Client: What is the target, and what does it do?

Consultant: It is the acyl carrier protein from Collimonas, possibly one domain of a longer protein. Acyl carrier proteins are small helical proteins that carry growing fatty acid chains between enzymes.

Target sequence: MSAADTTTIRIRERVLSILADELAHPGEPLDVYVPISALGADSLDAIELTMEVESELKISFSDDEWFAADMTAMQIVERVVAKVNAV

Client: Where on it does the binder sit, and what is the binder?

Consultant: The binder is a nanobody, a single antibody domain that makes most of its contacts through three loops, CDR1 to CDR3. Its site on the target is strongly acidic, with D42, D45, E48, E52, E54 and D63, but it also has greasy spots at L39, L44, I47, M51 and W66. Residues are counted straight along each chain, not by an antibody scheme.

Starting nanobody: QVQLVESGGGLVQAGGSLRLSCAASGFTLSTYNSAWYRQAPGKEREWVAAILARGGLTRYADSVKGRFTISRDNAKNTVYLQMNSLKPEDTAVYYCNVRNRRLRDGGIDYWGQGTQVTVSA

Structure prediction before any mutation:
């Protein structure tokens, strides 16, 4: 496992932790394969999650990269990983 | 009793400025995320700006970025929207929204009644 792969794994775990803290019911695993809207999130929640990820990882998304409520947690993770790797 | 009251709207010429206020009562505003939305006649309500409880982080819709500034005064329990370089396209009813996440805290989602902003050419 390369250093780049280890960094990607850490980013993925960090993003999933942020999403679980905001979207999962206590004691339940986060369902990463349904849209976050199915977990009760709306457009403002998606904006807030974008801002939390930006702050946590010290990155900046352009407006067309912001998360949307119809995205799954896996899609959000993929977007964040792609953003971090595009330095 | 929880209440959000917007004020500061009015009629202004293009290029002018207005400051909207959203005064909260019945709860501590700074413990929640706050946002401004707007709705023009015949259009869907759209998000304008947000300020998070955590760290006071702010974000803006592209259409207002660089012209509008959201801020919060915790001592006055009030959120503001400073609107500069106003355009006719900014004409709308502006709404203050305060919420936390539905899943975590049983879902609060408070809206004010709105304040009209009209920008003449």
């Amino acid at each position: 496992m390369s250093a780049a792969d280890t960094t990607t794994i850490r980013i993925r775990e960090r993003v999933l932790s942020i999403l679980a803290d905001e979207l999962a019911h206590p004691g339940e695993p986060l369902d990463v394969y349904v849209p976050i809207s199915a977990l009760g999130a709306d457009s403002l929640d998606a904006i807030e999650l974008t801002m939390e990820v930006e702050s946590e990882l010290k990155i900046s998304f352009s407006d067309d990269e912001w998360f949307a409520a119809d995205m799954t947690a896996m899609q959000i993770v993929e977007r964040v990983v792609a953003k971090v790797n595009a330095v | 009793q929880v209440q959000l009251v917007e004020s500061g709207g009015g009629l202004v010429q293009a290029g002018g400025s207005l400051r909207l206020s959203c005064a909260a009562s019945g709860f501590t505003l700074s413990t929640y995320n706050s946002a401004w939305y707007r709705q023009a006649p015949g259009k869907e309500r759209e998000w304008v700006a947000a300020i998070l409880a955590r760290g006071g982080l702010t974000r803006y819709a592209d259409s207002v970025k660089g012209r509008f500034t959201i801020s919060r005064d915790n001592a006055k329990n009030t959120v503001y929207l400073q609107m500069n370089s106003l355009k006719p396209e900014d004409t709308a009813v502006y709404y203050c929204n305060v919420r936390n996440r539905r899943l975590r805290d049983g879902g609060i989602d408070y809206w004010g009644q709105g304040t009209q902003v009209t920008v003449s050419a």

Client: How does that starting design hold on, and how firm is the evidence?

Consultant: Its R54, R59, K65, R99 and R101 form salt bridges with target acids, while W47, L52 and L103 cover greasy patches and N33 hydrogen-bonds to the target's E48. Every structure here, and every verdict on binding, is a computed prediction and not a laboratory result.

Client: The first round makes two substitutions, L52I in CDR2 and R99I in CDR3. What happens?

Consultant: L52I/R99I is predicted to bind worse, so the lead stays as it was. Beforehand, L52 rests on the target's E48 and M51, while R99 pairs with D42 and lies along L44. The model finds no reliable placement for the variant, so its new contacts can't be read. A likely factor is the lost positive charge at 99, though the pairing leaves that unproven.

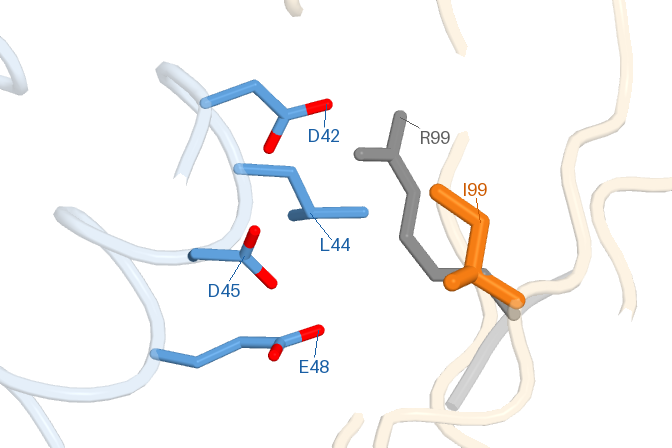
R99I near the target's D42, L44, D45 and E48, laid onto the earlier pose, with the old side chain gray, the new one orange and the target's residues blue. Throughout, dashed lines are the polar contacts of just the one model drawn; the discussion ignores those that don't recur across predictions.

Client: What about R99N by itself?

Consultant: The modelled interaction gets weaker, and R99 is kept. Again the prediction doesn't settle on a dependable pose. This substitution stands alone, so the loss belongs to position 99: asparagine is polar but uncharged, and probably can't replace arginine's salt bridge with the target's D42.

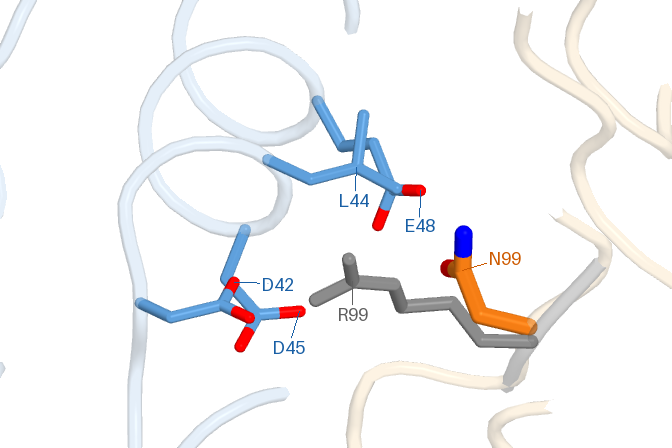
R99N near the target's D42, L44, D45 and E48, laid onto the earlier pose.

Client: Next come three together: L57H in CDR2, with R102N and D105V in CDR3.

Consultant: L57H/R102N/D105V is predicted to bind better and becomes the current lead, so all three carry forward. R102 had no lasting contact; N102 hydrogen-bonds to the backbone of the target's D21 and sits against E22. H57 and V105 show no lasting contact of their own. Nearby, L103 reaches A41 and R104 reaches A24, while A35 loses L44. Dropping D105's negative charge beside an acidic target may help, but the round can't divide the credit.

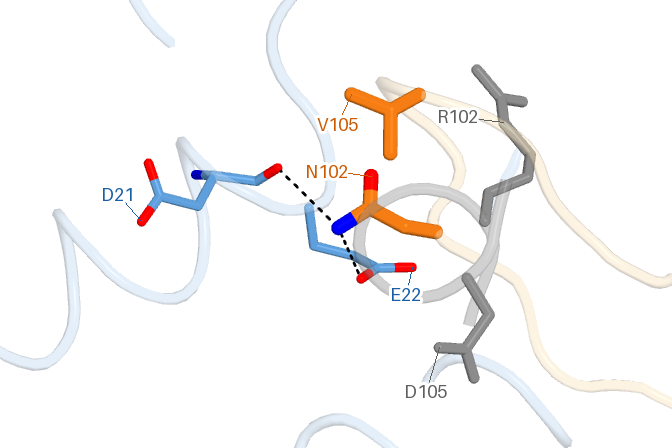
R102N and D105V beside the target's D21 and E22, with the old binder laid onto the new pose.

Client: On that lead, how does N33I in CDR1 with R104Q in CDR3 fare?

Consultant: N33I/R104Q is predicted to bind worse, and the lead stands. I33 still lies against the target's E48 but gives up N33's hydrogen bond. Q104 exchanges R104's hydrogen bond to the backbone of D21 for ones to the backbones of L23 and L39. Both changes remove something suited to a polar, acidic surface, which may explain the drop, but they can't be separated.

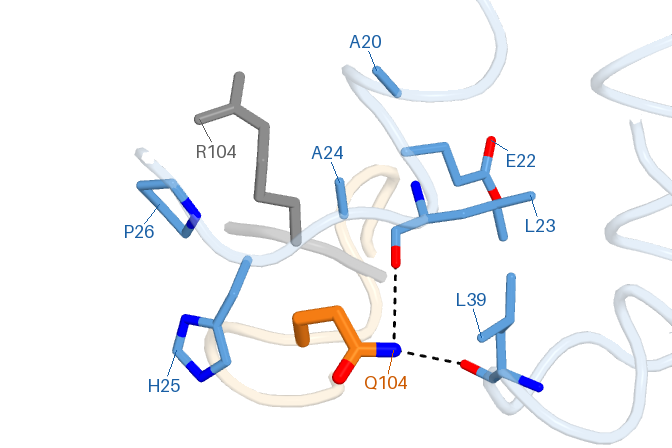
R104Q among the target's A20, E22, L23, A24, H25, P26 and L39.

Client: And A50F in CDR2, with N102K and L103K in CDR3?

Consultant: The modelled interaction gets weaker, so none is kept. F50 gains contact with the target's E48 and M51, where A50 only grazed L44 and I47. K103 gains a salt bridge with D45 but leaves G40 and A41, and K102 loses the hydrogen bond to D21's backbone. More contact and more positive charge don't rescue it, and the contacts don't say which substitution costs most.

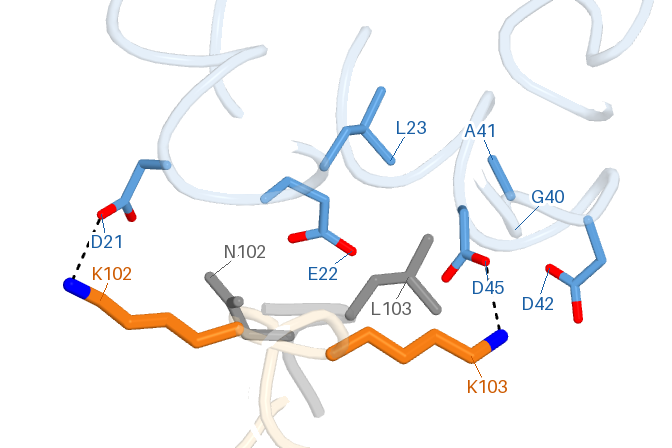
N102K and L103K among the target's D21, E22, L23, G40, A41, D42 and D45.

Client: Then L52F and R54Y in CDR2, plus N102S in CDR3?

Consultant: This one is predicted to bind worse too, and the lead is unchanged. F52 spreads over the target's L44, I47, E48 and M51, more than L52 covered. Against that, Y54 loses R54's contact with M51, S102 keeps only a faint touch on E22, and N33 slips off E48. The extra greasy contact apparently doesn't repay those losses.

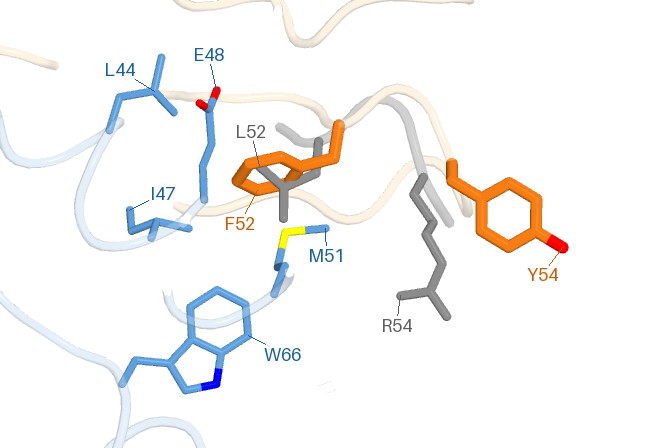
L52F and R54Y near the target's L44, I47, E48, M51 and W66.

Client: What do N33S and N102G do as a pair?

Consultant: N33S/N102G is predicted to bind far worse, and both asparagines stay. In the lead, N33 hydrogen-bonds to the target's E48 and N102 to the backbone of D21. No trustworthy pose emerges for the variant. Glycine has no side chain to make N102's bond, and serine is shorter than asparagine, so both anchors may suffer; the shares are unknown.

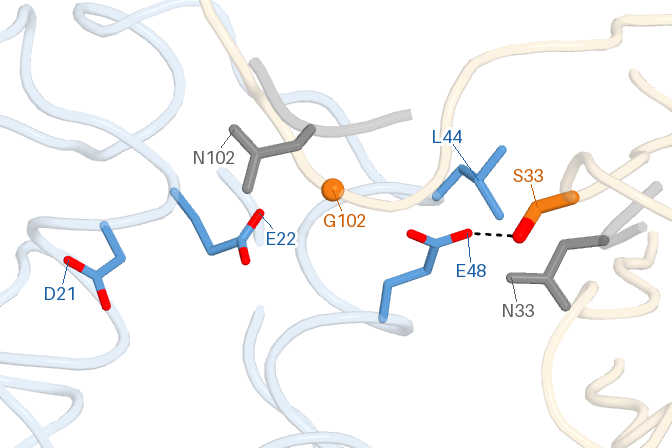
N33S and N102G near the target's D21, E22, L44 and E48.

Client: L52F comes back, now with R99K.

Consultant: The modelled interaction gets much weaker, and the lead keeps L52 and R99. R99 pairs with the target's D42 and D45 and rests on L44. Lysine has the same charge, so charge alone may not be enough at 99, but L52F could equally be to blame. The variant's placement is too uncertain to decide.

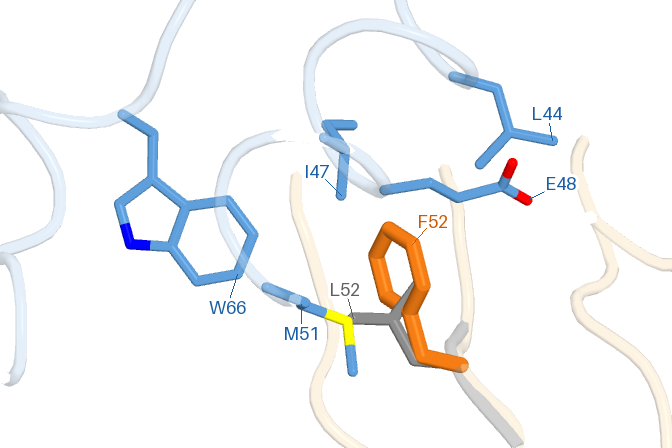
L52F near the target's L44, I47, E48, M51 and W66, laid onto the earlier pose.

Client: Now N33T and A35V in CDR1, with R59M in CDR2?

Consultant: N33T/A35V/R59M is predicted to bind far worse and is dropped. N33 holds the target's E48, A35 brushes L44, and R59 lies over I47 and W66. The model can't place the variant with confidence. Methionine is greasy enough for I47 and W66 but uncharged, a plausible handicap near so many acids; the other two changes may matter as well.

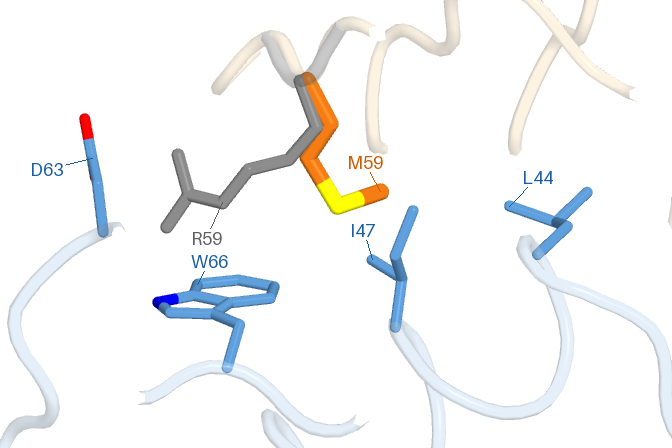
R59M near the target's L44, I47, D63 and W66, laid onto the earlier pose.

Client: N102D, alone?

Consultant: It is predicted to bind far worse, and N102 remains. The two side chains are nearly the same size, but aspartate is negative, and this spot faces the target's D21 and E22. Repulsion between like charges is the likely reason, though the pose is too unsure to show it.

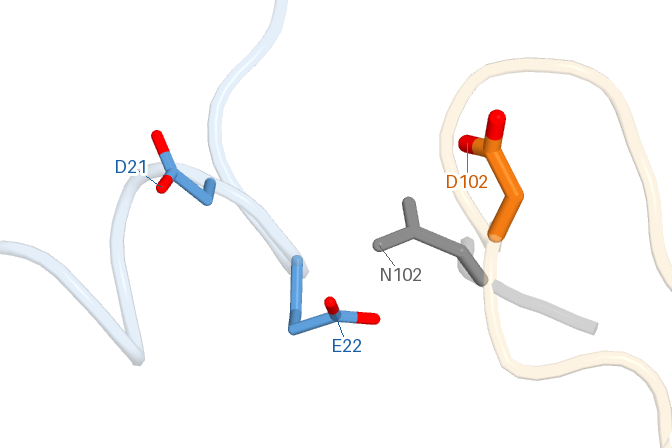
N102D beside the target's D21 and E22.

Client: What of A50V with R59Q, both in CDR2?

Consultant: The modelled interaction gets weaker, so the lead holds. V50 makes fuller contact with the target's L44 and M51 than A50 did. Q59 stays on W66 and trades I47 for M51, but it is neutral. As with R59M, a positive charge is gone from an acidic neighbourhood, which could outweigh the gain at 50.

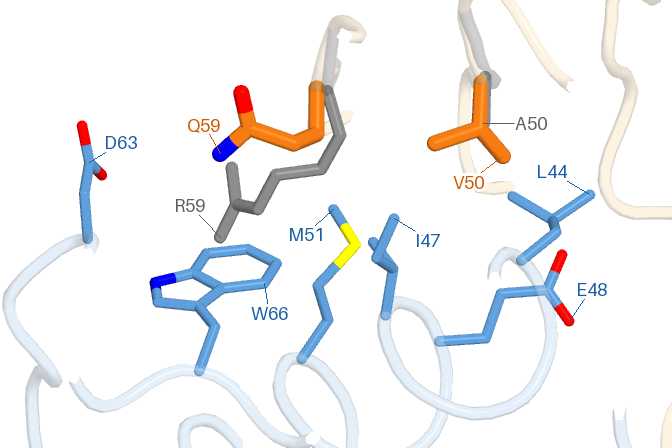
A50V and R59Q near the target's L44, I47, E48, M51, D63 and W66, with the old binder laid onto the new pose.

Client: And R101G with L103Y, both in CDR3?

Consultant: R101G/L103Y is predicted to bind worse, and neither is adopted. R101 has a salt bridge with the target's D45, and L103 nestles against G40, A41 and D45. Glycine can't form a salt bridge, a probable cost, but tyrosine's part is unclear because the variant gets no dependable pose.

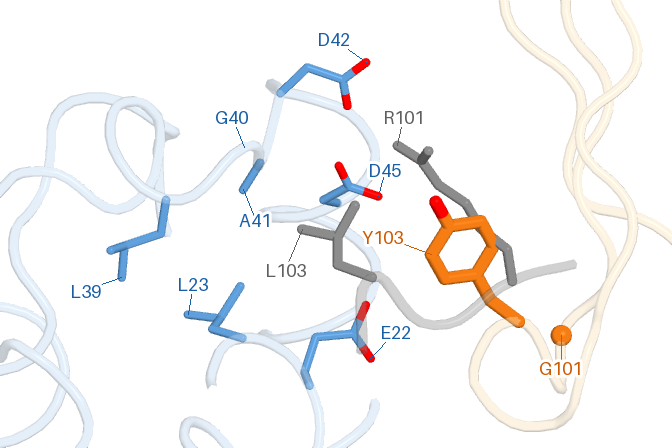
R101G and L103Y among the target's E22, L23, L39, G40, A41, D42 and D45, laid onto the earlier pose.

Client: I51M, a single substitution in CDR2?

Consultant: I51M is predicted to bind better and joins the current lead. Binder residue 51 had no lasting contact, and its methionine only grazes the target's own M51. Elsewhere, R59 gains a hydrogen bond to S60 and R104 one to the backbone of A24. The benefit may be indirect, since the direct contact is too slight to account for it.

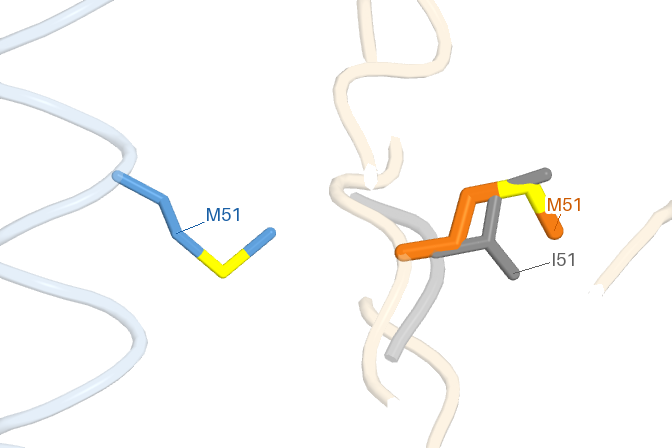
I51M in the binder beside the target's M51, with the old binder laid onto the new pose.

Client: On the updated lead, H57V in CDR2 with N102R and V105R in CDR3?

Consultant: The modelled interaction gets weaker, and the lead keeps H57, N102 and V105. V57 loses H57's hydrogen bond to the target's E54, and R102 loses N102's bond to the backbone of D21. R105 does gain contact with H25. Two added positive charges don't make up the difference, perhaps because specific hydrogen bonds are lost.

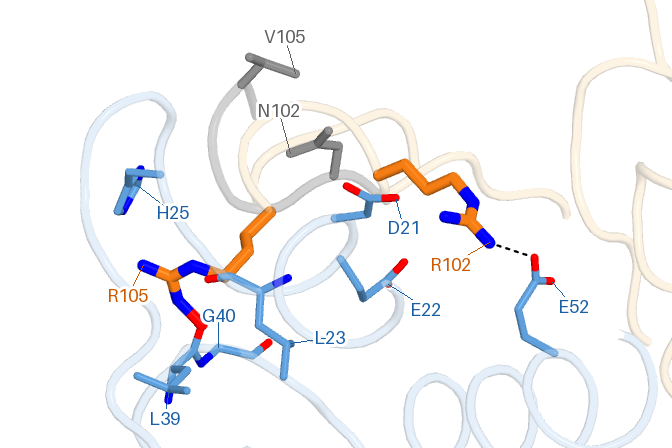
N102R and V105R near the target's D21, E22, L23, H25, L39, G40 and E52.

Client: R101G and L103Y return, this time with T58V in CDR2.

Consultant: T58V/R101G/L103Y is predicted to bind far worse, so the lead is untouched. G101 loses salt bridges with the target's D42 and D45. Y103 leaves L23 and G40 for a light touch on D45 and E48, and R104 lets go of D21. V58 grazes M51 just as T58 did. The missing charge at 101 is a reasonable suspect, but it again travels with L103Y.

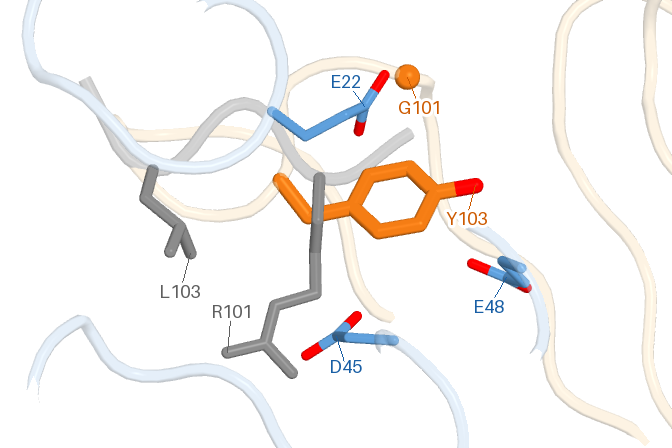
R101G and L103Y near the target's E22, D45 and E48, with the old binder laid onto the new pose.

Client: A50L and T58A, both in CDR2?

Consultant: They are predicted to bind far worse together, and neither is kept. L50 touches the target's L44, I47, E48 and M51, where A50 met only M51. Meanwhile R59 loses its hydrogen bond to S60, and R104 moves from the backbone of D21 to that of L23. The larger side chain may disturb its neighbours, since contact at 50 itself increases.

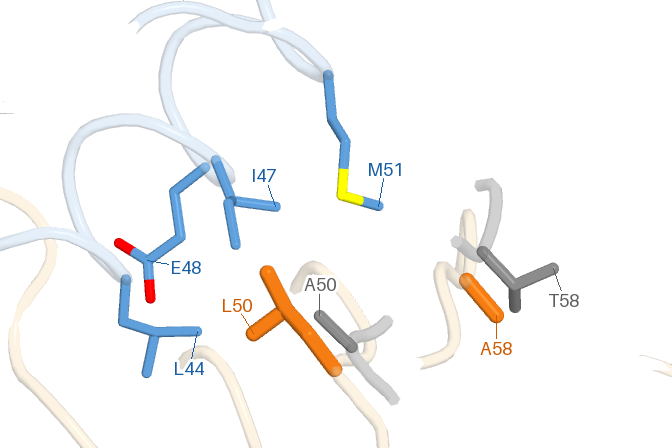
A50L and T58A near the target's L44, I47, E48 and M51.

Client: How about A50W with L103Y?

Consultant: The modelled interaction gets much weaker, and A50 and L103 stay. L103 has a backbone-to-backbone hydrogen bond with the target's E22 and lies on L23 and G40. Two bulky aromatic rings replace two smaller side chains, so crowding is plausible, but without a credible pose it can't be checked.

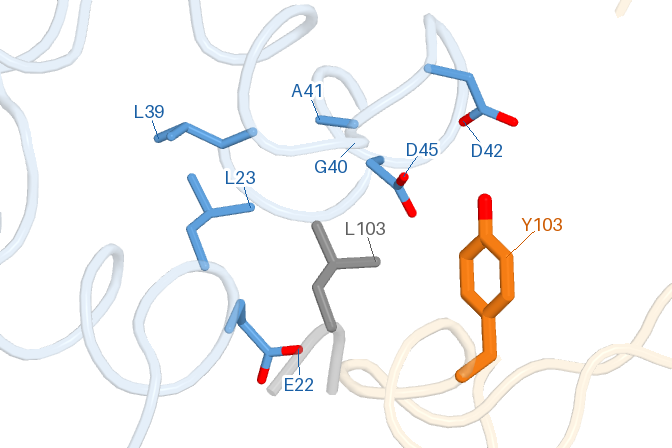
L103Y among the target's E22, L23, L39, G40, A41, D42 and D45, laid onto the earlier pose.

Client: N102L, alone?

Consultant: N102L is predicted to bind about equally well, so the lead keeps N102. L102 loses the hydrogen bond to D21's backbone but rests on the target's E22 and D45, while R104 lets go of A24. New contact may offset the lost bond. Unlike aspartate, leucine brings no negative charge.

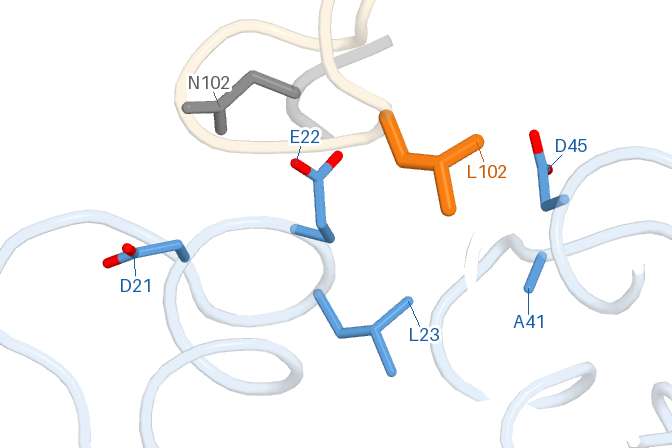
N102L near the target's D21, E22, L23, A41 and D45.

Client: And R59K in CDR2 with D109E in CDR3?

Consultant: R59K/D109E is predicted to bind better, and both enter the lead. K59 keeps the salt bridge with the target's E54 and the contacts with M51 and W66, adds I47 and T50, and gives up the hydrogen bond to S60. Residue 109 has no lasting contact before or after. Lysine preserves the charge that R59M and R59Q removed, which fits all three results, though each had company.

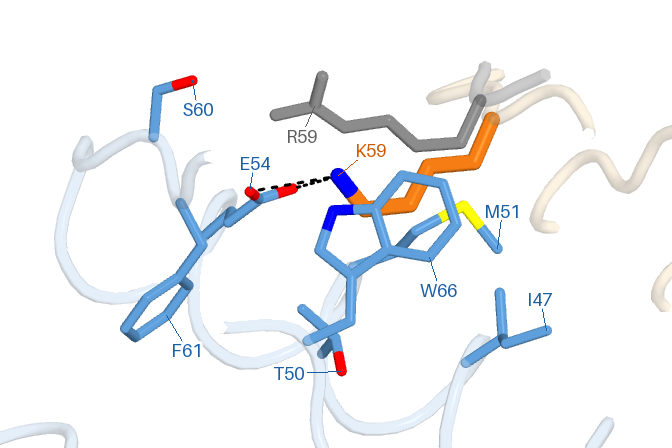
R59K near the target's I47, T50, M51, E54, S60, F61 and W66.

Client: Where does that leave the design?

Consultant: The current lead is now the overall best, and it is predicted to bind far better than the start. It carries I51M, L57H, R59K, R102N, D105V and D109E.

Final nanobody: QVQLVESGGGLVQAGGSLRLSCAASGFTLSTYNSAWYRQAPGKEREWVAAMLARGGHTKYADSVKGRFTISRDNAKNTVYLQMNSLKPEDTAVYYCNVRNRNLRVGGIEYWGQGTQVTVSA

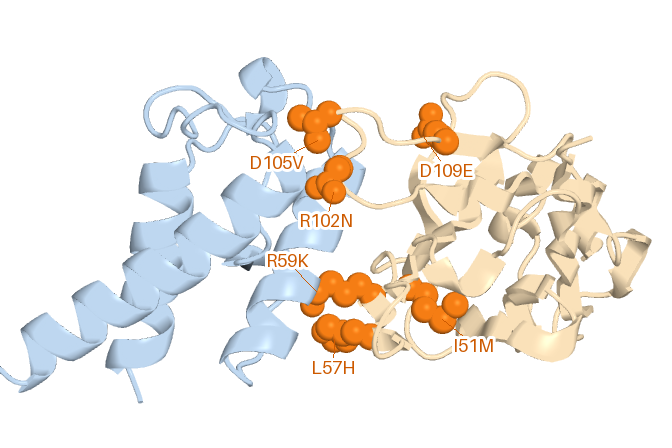
The whole final complex, target pale blue and binder pale orange, with the side chains that differ from the start as orange spheres.

Client: What, then, does this target want from a binder?

Consultant: The predictions favor positive charge placed against its acids. R99 faces D42 and D45, and here the evidence is clearest, because even the lone change to asparagine loses. R101 pairs with E22 in the final model, and K59 with E54; every neutral replacement at either position loses, always in company. K65 pairs with D63 but was never varied.

Client: And the polar and greasy positions?

Consultant: N33 appears to suit E48 through its hydrogen bond, and isoleucine, serine and threonine there all sit in losing combinations. H57 also bonds to E54. Position 102 accepts asparagine or leucine about equally, but a negative charge is strongly disfavored. L52 covers E48 and M51, W47 covers I47 and W66, and V105 meets P26. Position 50 seems best left as small alanine: valine, leucine, phenylalanine and tryptophan all appear in losing rounds, though never alone.

Client: What should a designer avoid?

Consultant: Avoid negative charge facing D21 and E22, loss of the arginine at 99, and bulk added only to gain contact, since several variants touch more of the target and still rank lower. Be cautious at 103, where lysine and tyrosine appear only in losing combinations. And test substitutions singly where possible, because many of these lessons rest on changes made together.